The starting design is a nanobody (VHH) that sits against strands and loops of its target, acyl-CoA thioester hydrolase, using all three CDR loops and part of its framework.

Target sequence: MDEDPRGEITIQALAMPADTNANGDIFGGWLVSQMDLAAGILAKKISKGRAVTVAINSMSFLRPVHVGDLISCHVKLLKIGNTSMDIAVEVWTENLATGNKSCVTKGTFIFVAIDENGKSRKIQRQE

Starting binder sequence: EVQLVESGGGLVQPGGSLRLSCAASGFTFRILHEGWFRQAPGQEREFVALIEVSDGATDYSDSARGRFTISRDNAKNTVYLQMNSLKPEDTGVYFCAALTPRGPGSLVLDVYWGQGTQVTVSS

Co-folded model of the target and the binder:
């Protein structure tokens, strides 16, 4: 139980009607926004300051999300450079009624550490 | 101690109405979402209705839509389920659930459940 291969849970959100399209399906854009927020939290922790998304790679939408699903965003660091961080994000759903869980989306988010003027900033490593 | 206490269940004839209440107490952090779920004997628990506390947005299962109404009294920290046009297939134990942040500033949620209130619809 100590290490989760998917990475740390950083965000959980209940999928709500406001997040659906006309067919009742949760917008992929809403999911991506949750994933970006989750990855950003880890990026800020690692870089000890401001960081921004510069790219999203390898995005896969595996299964639909429905209203009432509790989503969980798992994040982990894949690669760290002088100013950049590659962060893997997996989104899993739990049906609150049944407890059934499944992976619904995966992606890799690239963040760059920035200073207060928006310029790239060297990441100070203190592991 | 965090508690969710359901009330308002009972025996009712088909076509009748009931109003369930779920009083919340002991929560350290603001409740973000609340919902009603139900379980008939031998069946999986199923979703009935949910409400977003911040803006009042609601959603319903297909079986509840048009007959049930979820609402919330924010001052009393209590959520309600008005159930109209009740049918025998609505029989079951009705559970209240609440979702709240795990800690200060946390975006991870804890889910709390009530102990349930019995609803029986029979002629």
């Amino acid at each position: 139980m100590d290490e989760d291969p998917r990475g740390e849970i950083t965000i959980q959100a209940l999928a709500m009607p406001a997040d659906t399209n006309a067919n009742g399906d949760i917008f992929g854009g809403w999911l991506v926004s949750q994933m970006d927020l989750a990855a950003g939290i880890l990026a800020k922790k690692i870089s000890k300051g401001r960081a921004v998304t510069v790219a999203i790679n390898s995005m896969s939408f595996l299964r639909p999300v429905h209203v009432g699903d509790l989503i969980s965003c798992h994040v982990k660091l894949l690669k760290i450079g002088n100013t950049s961080m590659d962060i893997a994000v997996e989104v899993w759903t739990e049906n609150l009624a049944t407890g059934n869980k499944s992976c619904v989306t995966k992606g890799t988010f690239i963040f760059v550490a920035i200073d207060e003027n928006g310029k790239s900033r060297k990441i100070q490593r203190q592991e | 101690e965090v508690q969710l206490v359901e009330s308002g269940g009972g025996l009712v004839q088909p076509g009748g109405s009931l109003r369930l209440s779920c009083a919340a107490s002991g929560f350290t952090f603001r409740i973000l979402h609340e919902g009603w779920f139900r379980q008939a004997p031998g069946q999986e628990r199923e979703f009935v209705a949910l409400i977003e506390v911040s803006d009042g947005a609601t959603d319903y299962s297909d079986s509840a839509r048009g007959r049930f109404t979820i609402s919330r009294d924010n001052a009393k920290n209590t959520v309600y389920l008005q159930m109209n046009s009740l049918k025998p297939e609505d029989t079951g134990v009705y559970f209240c659930a609440a979702l709240t942040p795990r800690g200060p500033g946390s975006l991870v949620l804890d889910v709390y459940w009530g102990q349930g209130t019995q609803v029986t619809v029979s002629s």

Numbering runs sequentially along each chain and follows no antibody scheme. Every structure and effect described here comes from computation, with nothing measured.

The binder's His33 (CDR1) and Leu50 (CDR2) rest against target Leu14 and Met16, while its Asp59 (CDR2) meets target Pro17 and Val67. In CDR3, Leu99 touches target Leu14 and Leu96, and Leu107, Val108 and Leu109 run along the target strand from Ile9 to Gln12. Framework residues Phe37 and Arg45 lie against the target loop around Ala97. Each candidate is made from the best binder so far, called the parent, and compared with it.

## Candidate 1: E52R

What is the expected affinity change for the E52R variant?

Prediction: An increase. In CDR2, Glu52 only grazes target Met16, whereas Arg52 settles against it, and framework Glu44 gains a contact with target Thr98. Arginine's longer side chain may offer the methionine more surface. This candidate becomes the parent.

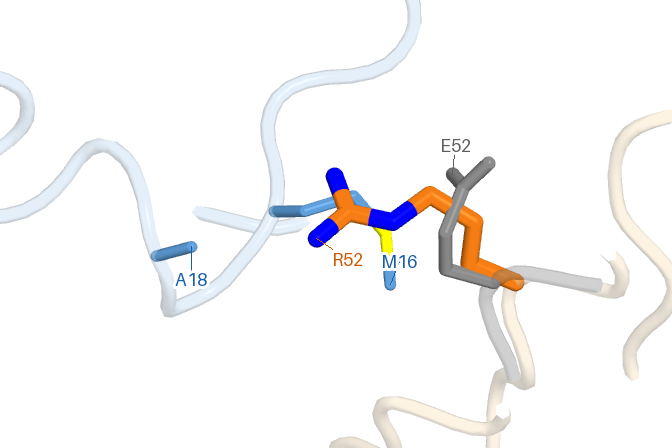
E52R beside target Met16 and Ala18, with the old side chain gray, the new one orange and target residues blue. Only one of the repeated predictions is pictured each time, with dashes for its possible hydrogen bonds; the description keeps to bonds found in a majority of the models.

## Candidate 2: H33L

What's the likely effect of H33L?

Prediction: Likely a large loss in binding. The parent's His33 lies against target Leu14 and Met16, but with leucine there the binder cannot be placed reliably. Although those neighbours are hydrophobic, the site seems to need histidine's flat ring or its polar atoms. His33 stays.

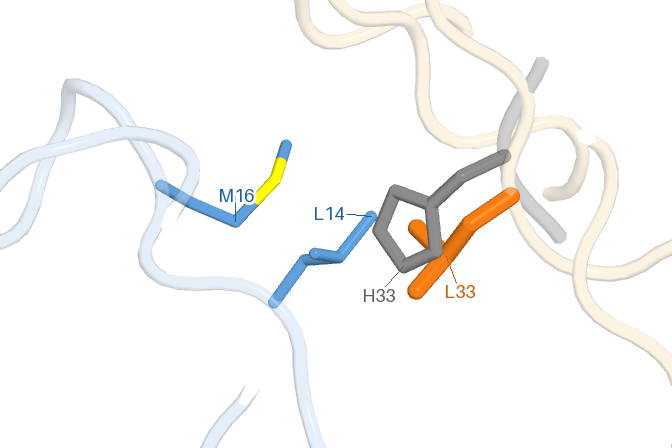
H33L with target Leu14 and Met16.

## Candidate 3: H33Y and L50D

Do H33Y and L50D give this binder better predicted affinity than the parent has?

Prediction: No, far poorer affinity. Both original residues touch target Leu14, His33 also reaches target Met16, and the variant has no dependable bound position. Tyrosine may crowd the patch, or aspartate may bury a charge against it; their effects cannot be separated. Neither is kept.

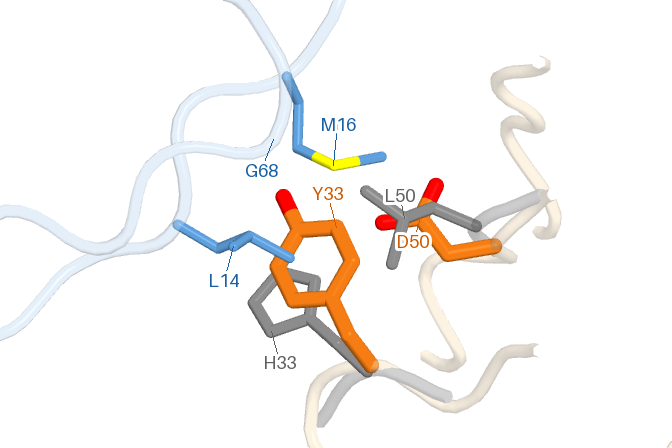
H33Y and L50D laid onto the parent's pose, with target Leu14, Met16 and Gly68.

## Candidate 4: L99G

Would L99G be expected to strengthen the binder's grip on the target?

Prediction: No, it greatly weakens the grip. Binder Leu99 bridges target Leu14 and Leu96, and with glycine no convincing complex emerges. Removing the side chain probably leaves a hydrophobic gap and may loosen CDR3. The parent is unchanged.

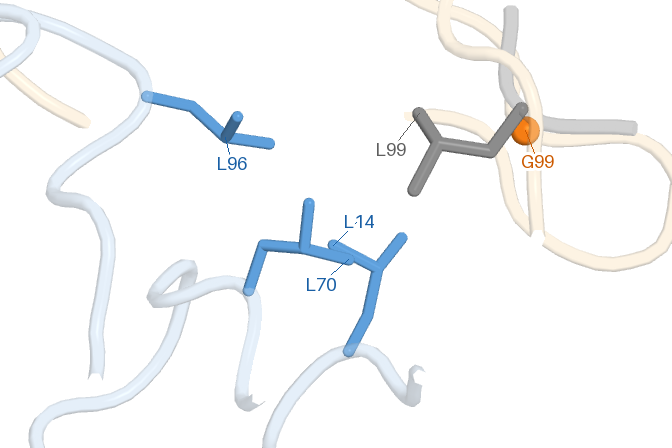
L99G with target Leu14, Leu70 and Leu96.

## Candidate 5: R52K

What affinity change is expected for R52K?

Prediction: None to speak of. Binder Lys52 only brushes target Met16, where Arg52 makes fuller contact. That contact alone therefore seems not to explain the earlier gain over glutamate; replacing a negative charge with a positive one may matter more. Arg52 is retained.

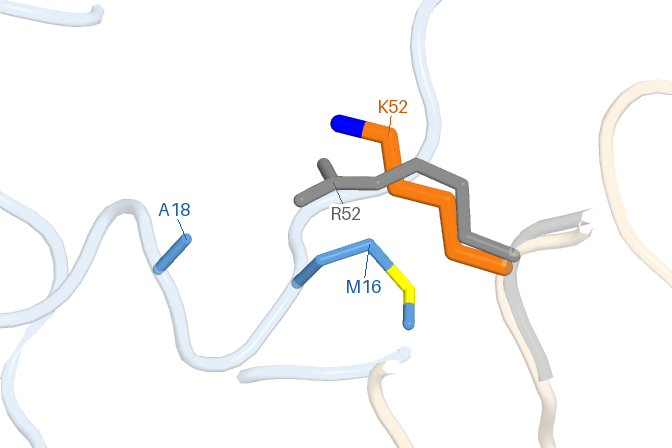
R52K with target Met16 and Ala18.

## Candidate 6: L50E and L99T

What's the likely effect of pairing L50E with L99T?

Prediction: Likely a large loss in binding. Both binder leucines lean on target Leu14, with Leu99 also meeting target Leu96, and without them the binder's placement is uncertain. A charged residue and a small polar one probably suit this greasy surface poorly, though neither can be blamed individually. The pair is dropped.

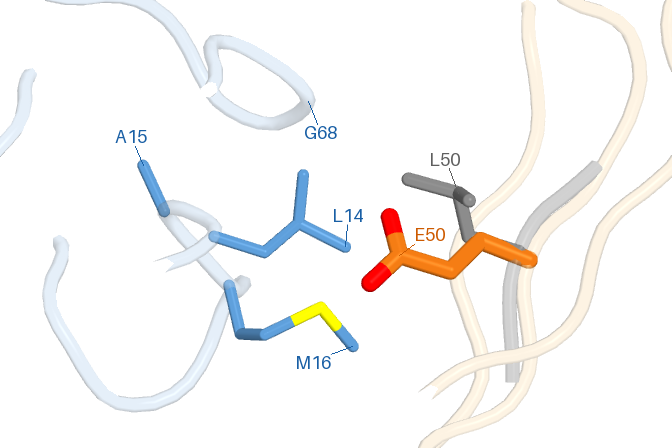
L50E, in the variant laid onto the parent's pose, with target Leu14, Ala15, Met16 and Gly68.

## Candidate 7: L99F

Does L99F improve on the parent's predicted affinity?

Prediction: No, affinity is far poorer. Phenylalanine is hydrophobic, like the leucine that fits against target Leu14 and Leu96, yet it yields no trustworthy bound arrangement. The rigid ring may be too bulky for the space. Binder Leu99 stays.

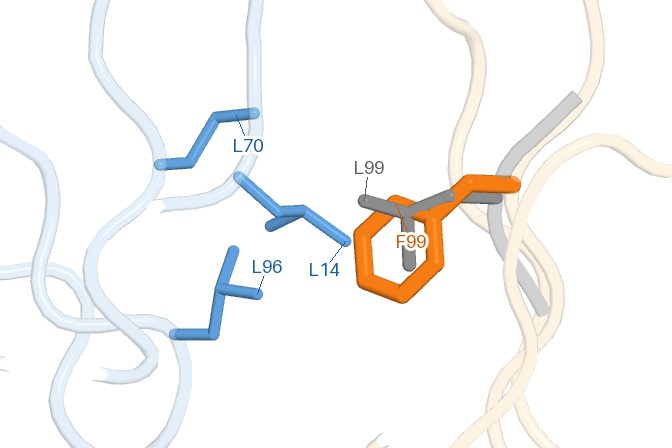
L99F with target Leu14, Leu70 and Leu96.

## Candidate 8: V108A

Would V108A strengthen the modelled grip?

Prediction: No, it weakens the grip. Binder Val108 covers target Ile9, Thr10 and Gln12. Alanine loses the isoleucine and only skims the other two, which suggests that this strand rewards a side chain with more reach. The mutation is set aside.

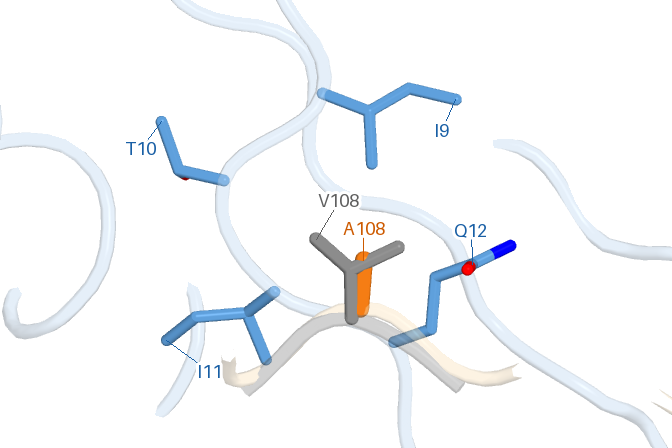
V108A with target Ile9, Thr10, Ile11 and Gln12.

## Candidate 9: L99K

What is the expected affinity change for the L99K variant?

Prediction: A large decrease. With lysine replacing the leucine that faces target Leu14 and Leu96, the binder finds no reliable seat. Burying a charged amine between nonpolar side chains is probably too costly. The parent stands.

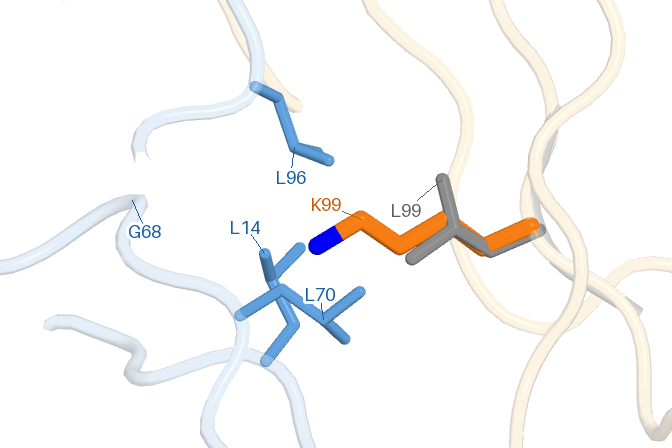
L99K laid onto the parent's pose, with target Leu14, Gly68, Leu70 and Leu96.

## Candidate 10: A57V and D59S

What's the likely effect of A57V together with D59S?

Prediction: Likely a gain in binding. In CDR2, Ala57 hardly reaches target Met16, while Val57 rests on target Pro17. Ser59 keeps the aspartate's contact with that proline but gives up target Val67. Extra nonpolar cover for the proline ring, removal of a negative charge, or both could be responsible. Both mutations pass into the new parent.

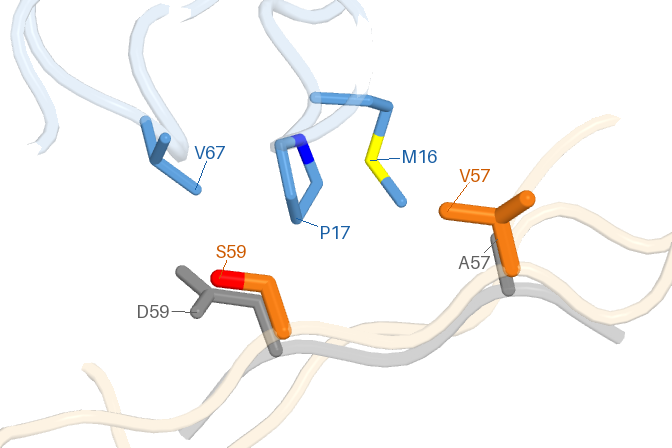
A57V and D59S with target Met16, Pro17 and Val67.

## Candidate 11: V108L

Does V108L give better predicted affinity than the parent has?

Prediction: Yes, better affinity. Binder Leu108 keeps valine's contacts with target Ile9, Thr10 and Gln12 and adds Ile11. The progression from alanine through valine to leucine suggests that fuller hydrophobic coverage of this strand helps. This candidate becomes the parent.

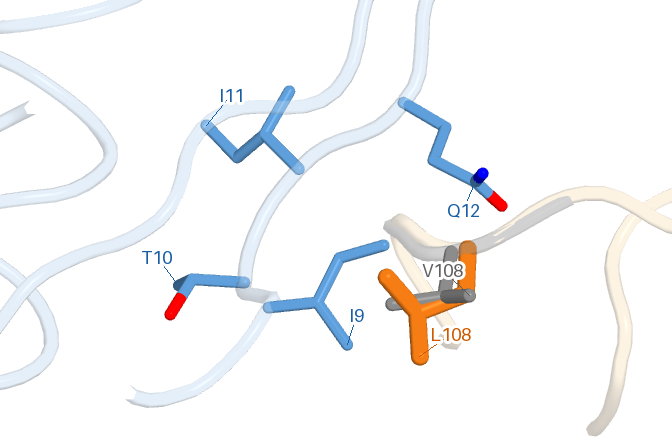
V108L with target Ile9, Thr10, Ile11 and Gln12.

## Candidate 12: V57I

Would V57I tighten the binder's modelled hold?

Prediction: No, binding stays roughly where it is. Isoleucine sits against target Pro17 just as valine does, and its extra carbon finds no new partner. The parent keeps Val57.

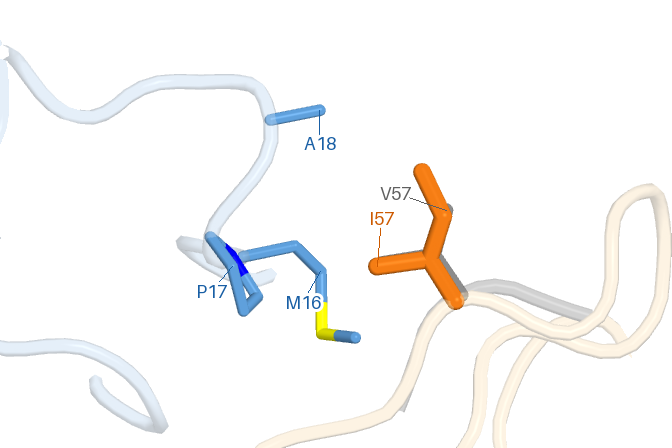
V57I with target Met16, Pro17 and Ala18.

## Candidate 13: L99I and L107P

What affinity change is expected from L99I with L107P?

Prediction: None to speak of. Binder Ile99 holds on to target Leu14 but loses Leu96. Binder Pro107 preserves both the contact with target Ile11 and the backbone-to-backbone hydrogen bond with target Gln12. Proline has no amide hydrogen, so its carbonyl presumably accepts that bond. In this pairing at least, position 99 tolerates another aliphatic residue of leucine's size. Neither mutation is carried forward.

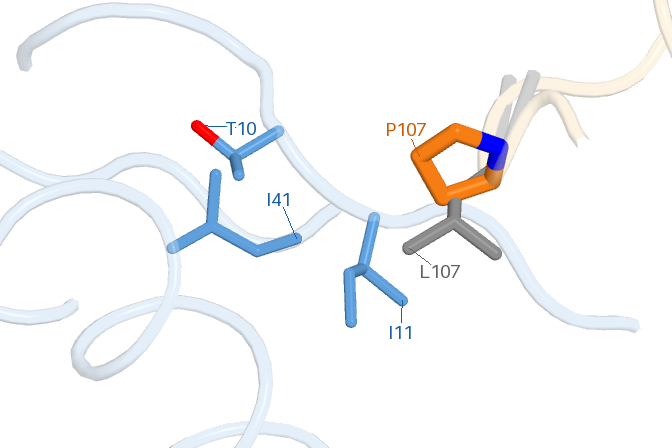
L107P with target Thr10, Ile11 and Ile41.

## Candidate 14: S59T

What's the likely effect of S59T?

Prediction: Likely no real change. Threonine retains serine's contact with target Pro17 and also reaches Val67. Aspartate at this position touches that valine too, so the contact appears to count for little. Binder Ser59 remains.

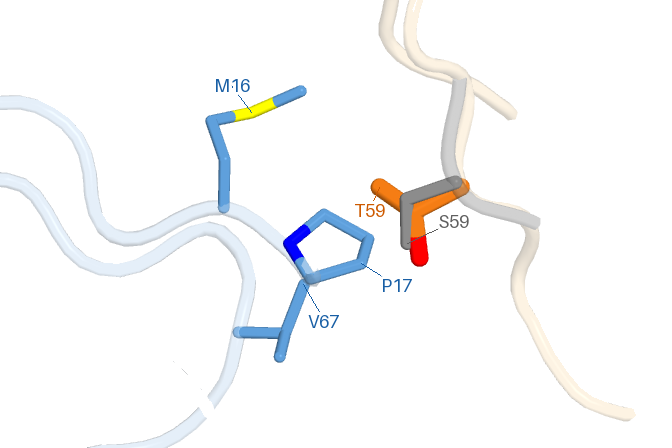
S59T with target Met16, Pro17 and Val67.

## Candidate 15: S59R

Does S59R raise predicted affinity above the parent's?

Prediction: No, affinity is about equal. Where serine simply touches target Pro17, arginine hydrogen-bonds to its backbone and lies against target Val67. The cost of ordering and desolvating a long side chain may cancel these additions. The parent is unchanged.

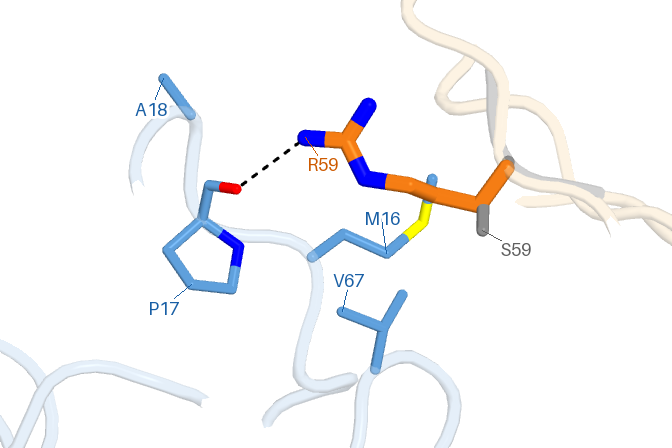
S59R with target Met16, Pro17, Ala18 and Val67.

## Candidate 16: L107N and L109H

Would L107N and L109H be expected to strengthen the grip?

Prediction: No, they weaken it. Both CDR3 positions keep their backbone hydrogen bonds to target Gln12, and Asn107 still touches target Ile11. Binder His109 stays against that glutamine but trades target Ala13 for Leu70. Such similar contacts do not clearly explain the loss, though greater polarity at either position may contribute. Both leucines are retained.

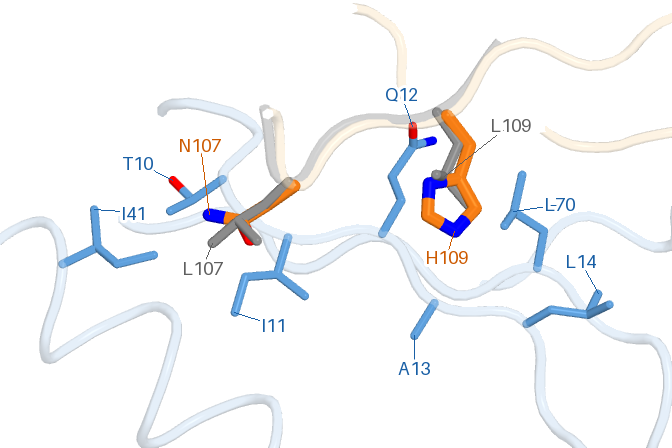
L107N and L109H with target Thr10 through Leu14, Ile41 and Leu70.

## Candidate 17: L108G

What is the expected affinity change for the L108G variant?

Prediction: A large decrease. Binder Leu108 spans target Ile9 through Gln12, and the glycine variant cannot be positioned with any certainty. Glycine removes the side chain entirely and may also unsettle the neighbouring backbone hydrogen bonds. Leu108 stays in the binder.

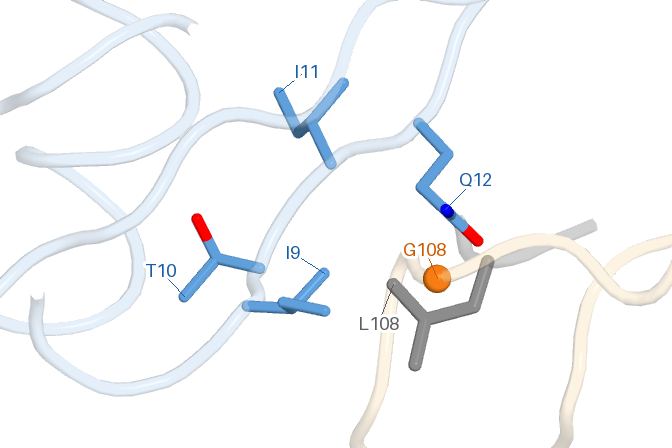
L108G with target Ile9, Thr10, Ile11 and Gln12.

## Candidate 18: I51Y

What's the likely effect of I51Y?

Prediction: Likely no real change. Isoleucine and tyrosine alike make only glancing contact with target Met16, so this CDR2 side chain probably contributes little to the interface. The mutation is not kept.

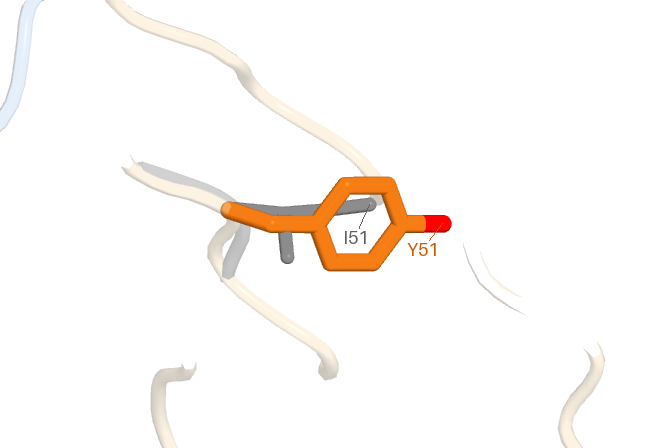
I51Y, with no target residue close enough to be drawn.

## What this target wants from a binder

The best design overall is candidate 11, which carries E52R, A57V, D59S and V108L. It is predicted to bind far better than the starting design, and its interface is modelled with confidence.

Final binder sequence: EVQLVESGGGLVQPGGSLRLSCAASGFTFRILHEGWFRQAPGQEREFVALIRVSDGVTSYSDSARGRFTISRDNAKNTVYLQMNSLKPEDTGVYFCAALTPRGPGSLLLDVYWGQGTQVTVSS

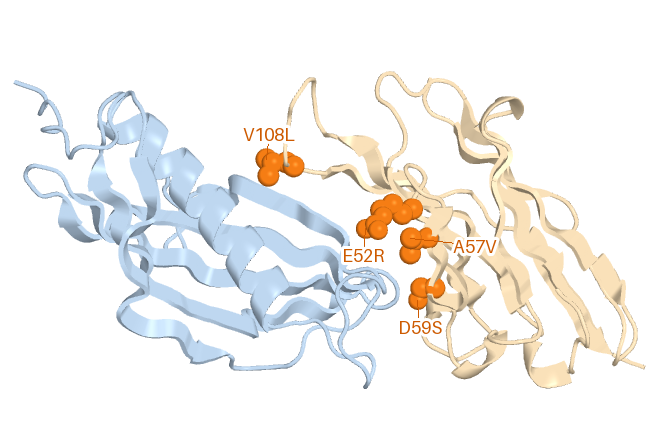
The whole final complex, with the target pale blue, the binder pale orange and side chains that differ from the start as orange spheres.

The predictions favor a closely fitted cover for the hydrophobic patch of target Leu14, Met16 and Leu96. The binder supplies it with His33, Leu50 and Leu99, flanked by framework Phe37 and Trp113. Position 33 does best with histidine among the residues tried, and position 99 with an aliphatic side chain of leucine's size. The case for Leu50 is less direct, since it changes only alongside other mutations.

Along the target strand from Ile9 to Ala13, the predictions favor leucine at binder position 108, with nonpolar neighbours at 107 and 109 whose backbones hydrogen-bond to target Gln12. Binder Arg102 also bonds to that glutamine in the final model. In CDR2, they favor arginine or lysine at 52, and valine or isoleucine at 57 beside target Pro17, while 59 accepts serine, threonine or arginine.

The changes to avoid are leucine at binder position 33; glycine, phenylalanine or lysine at 99; and a shorter side chain at 108. Acidic residues at 50 and polar ones at 107 and 109 are also suspect, though only on the evidence of paired mutations.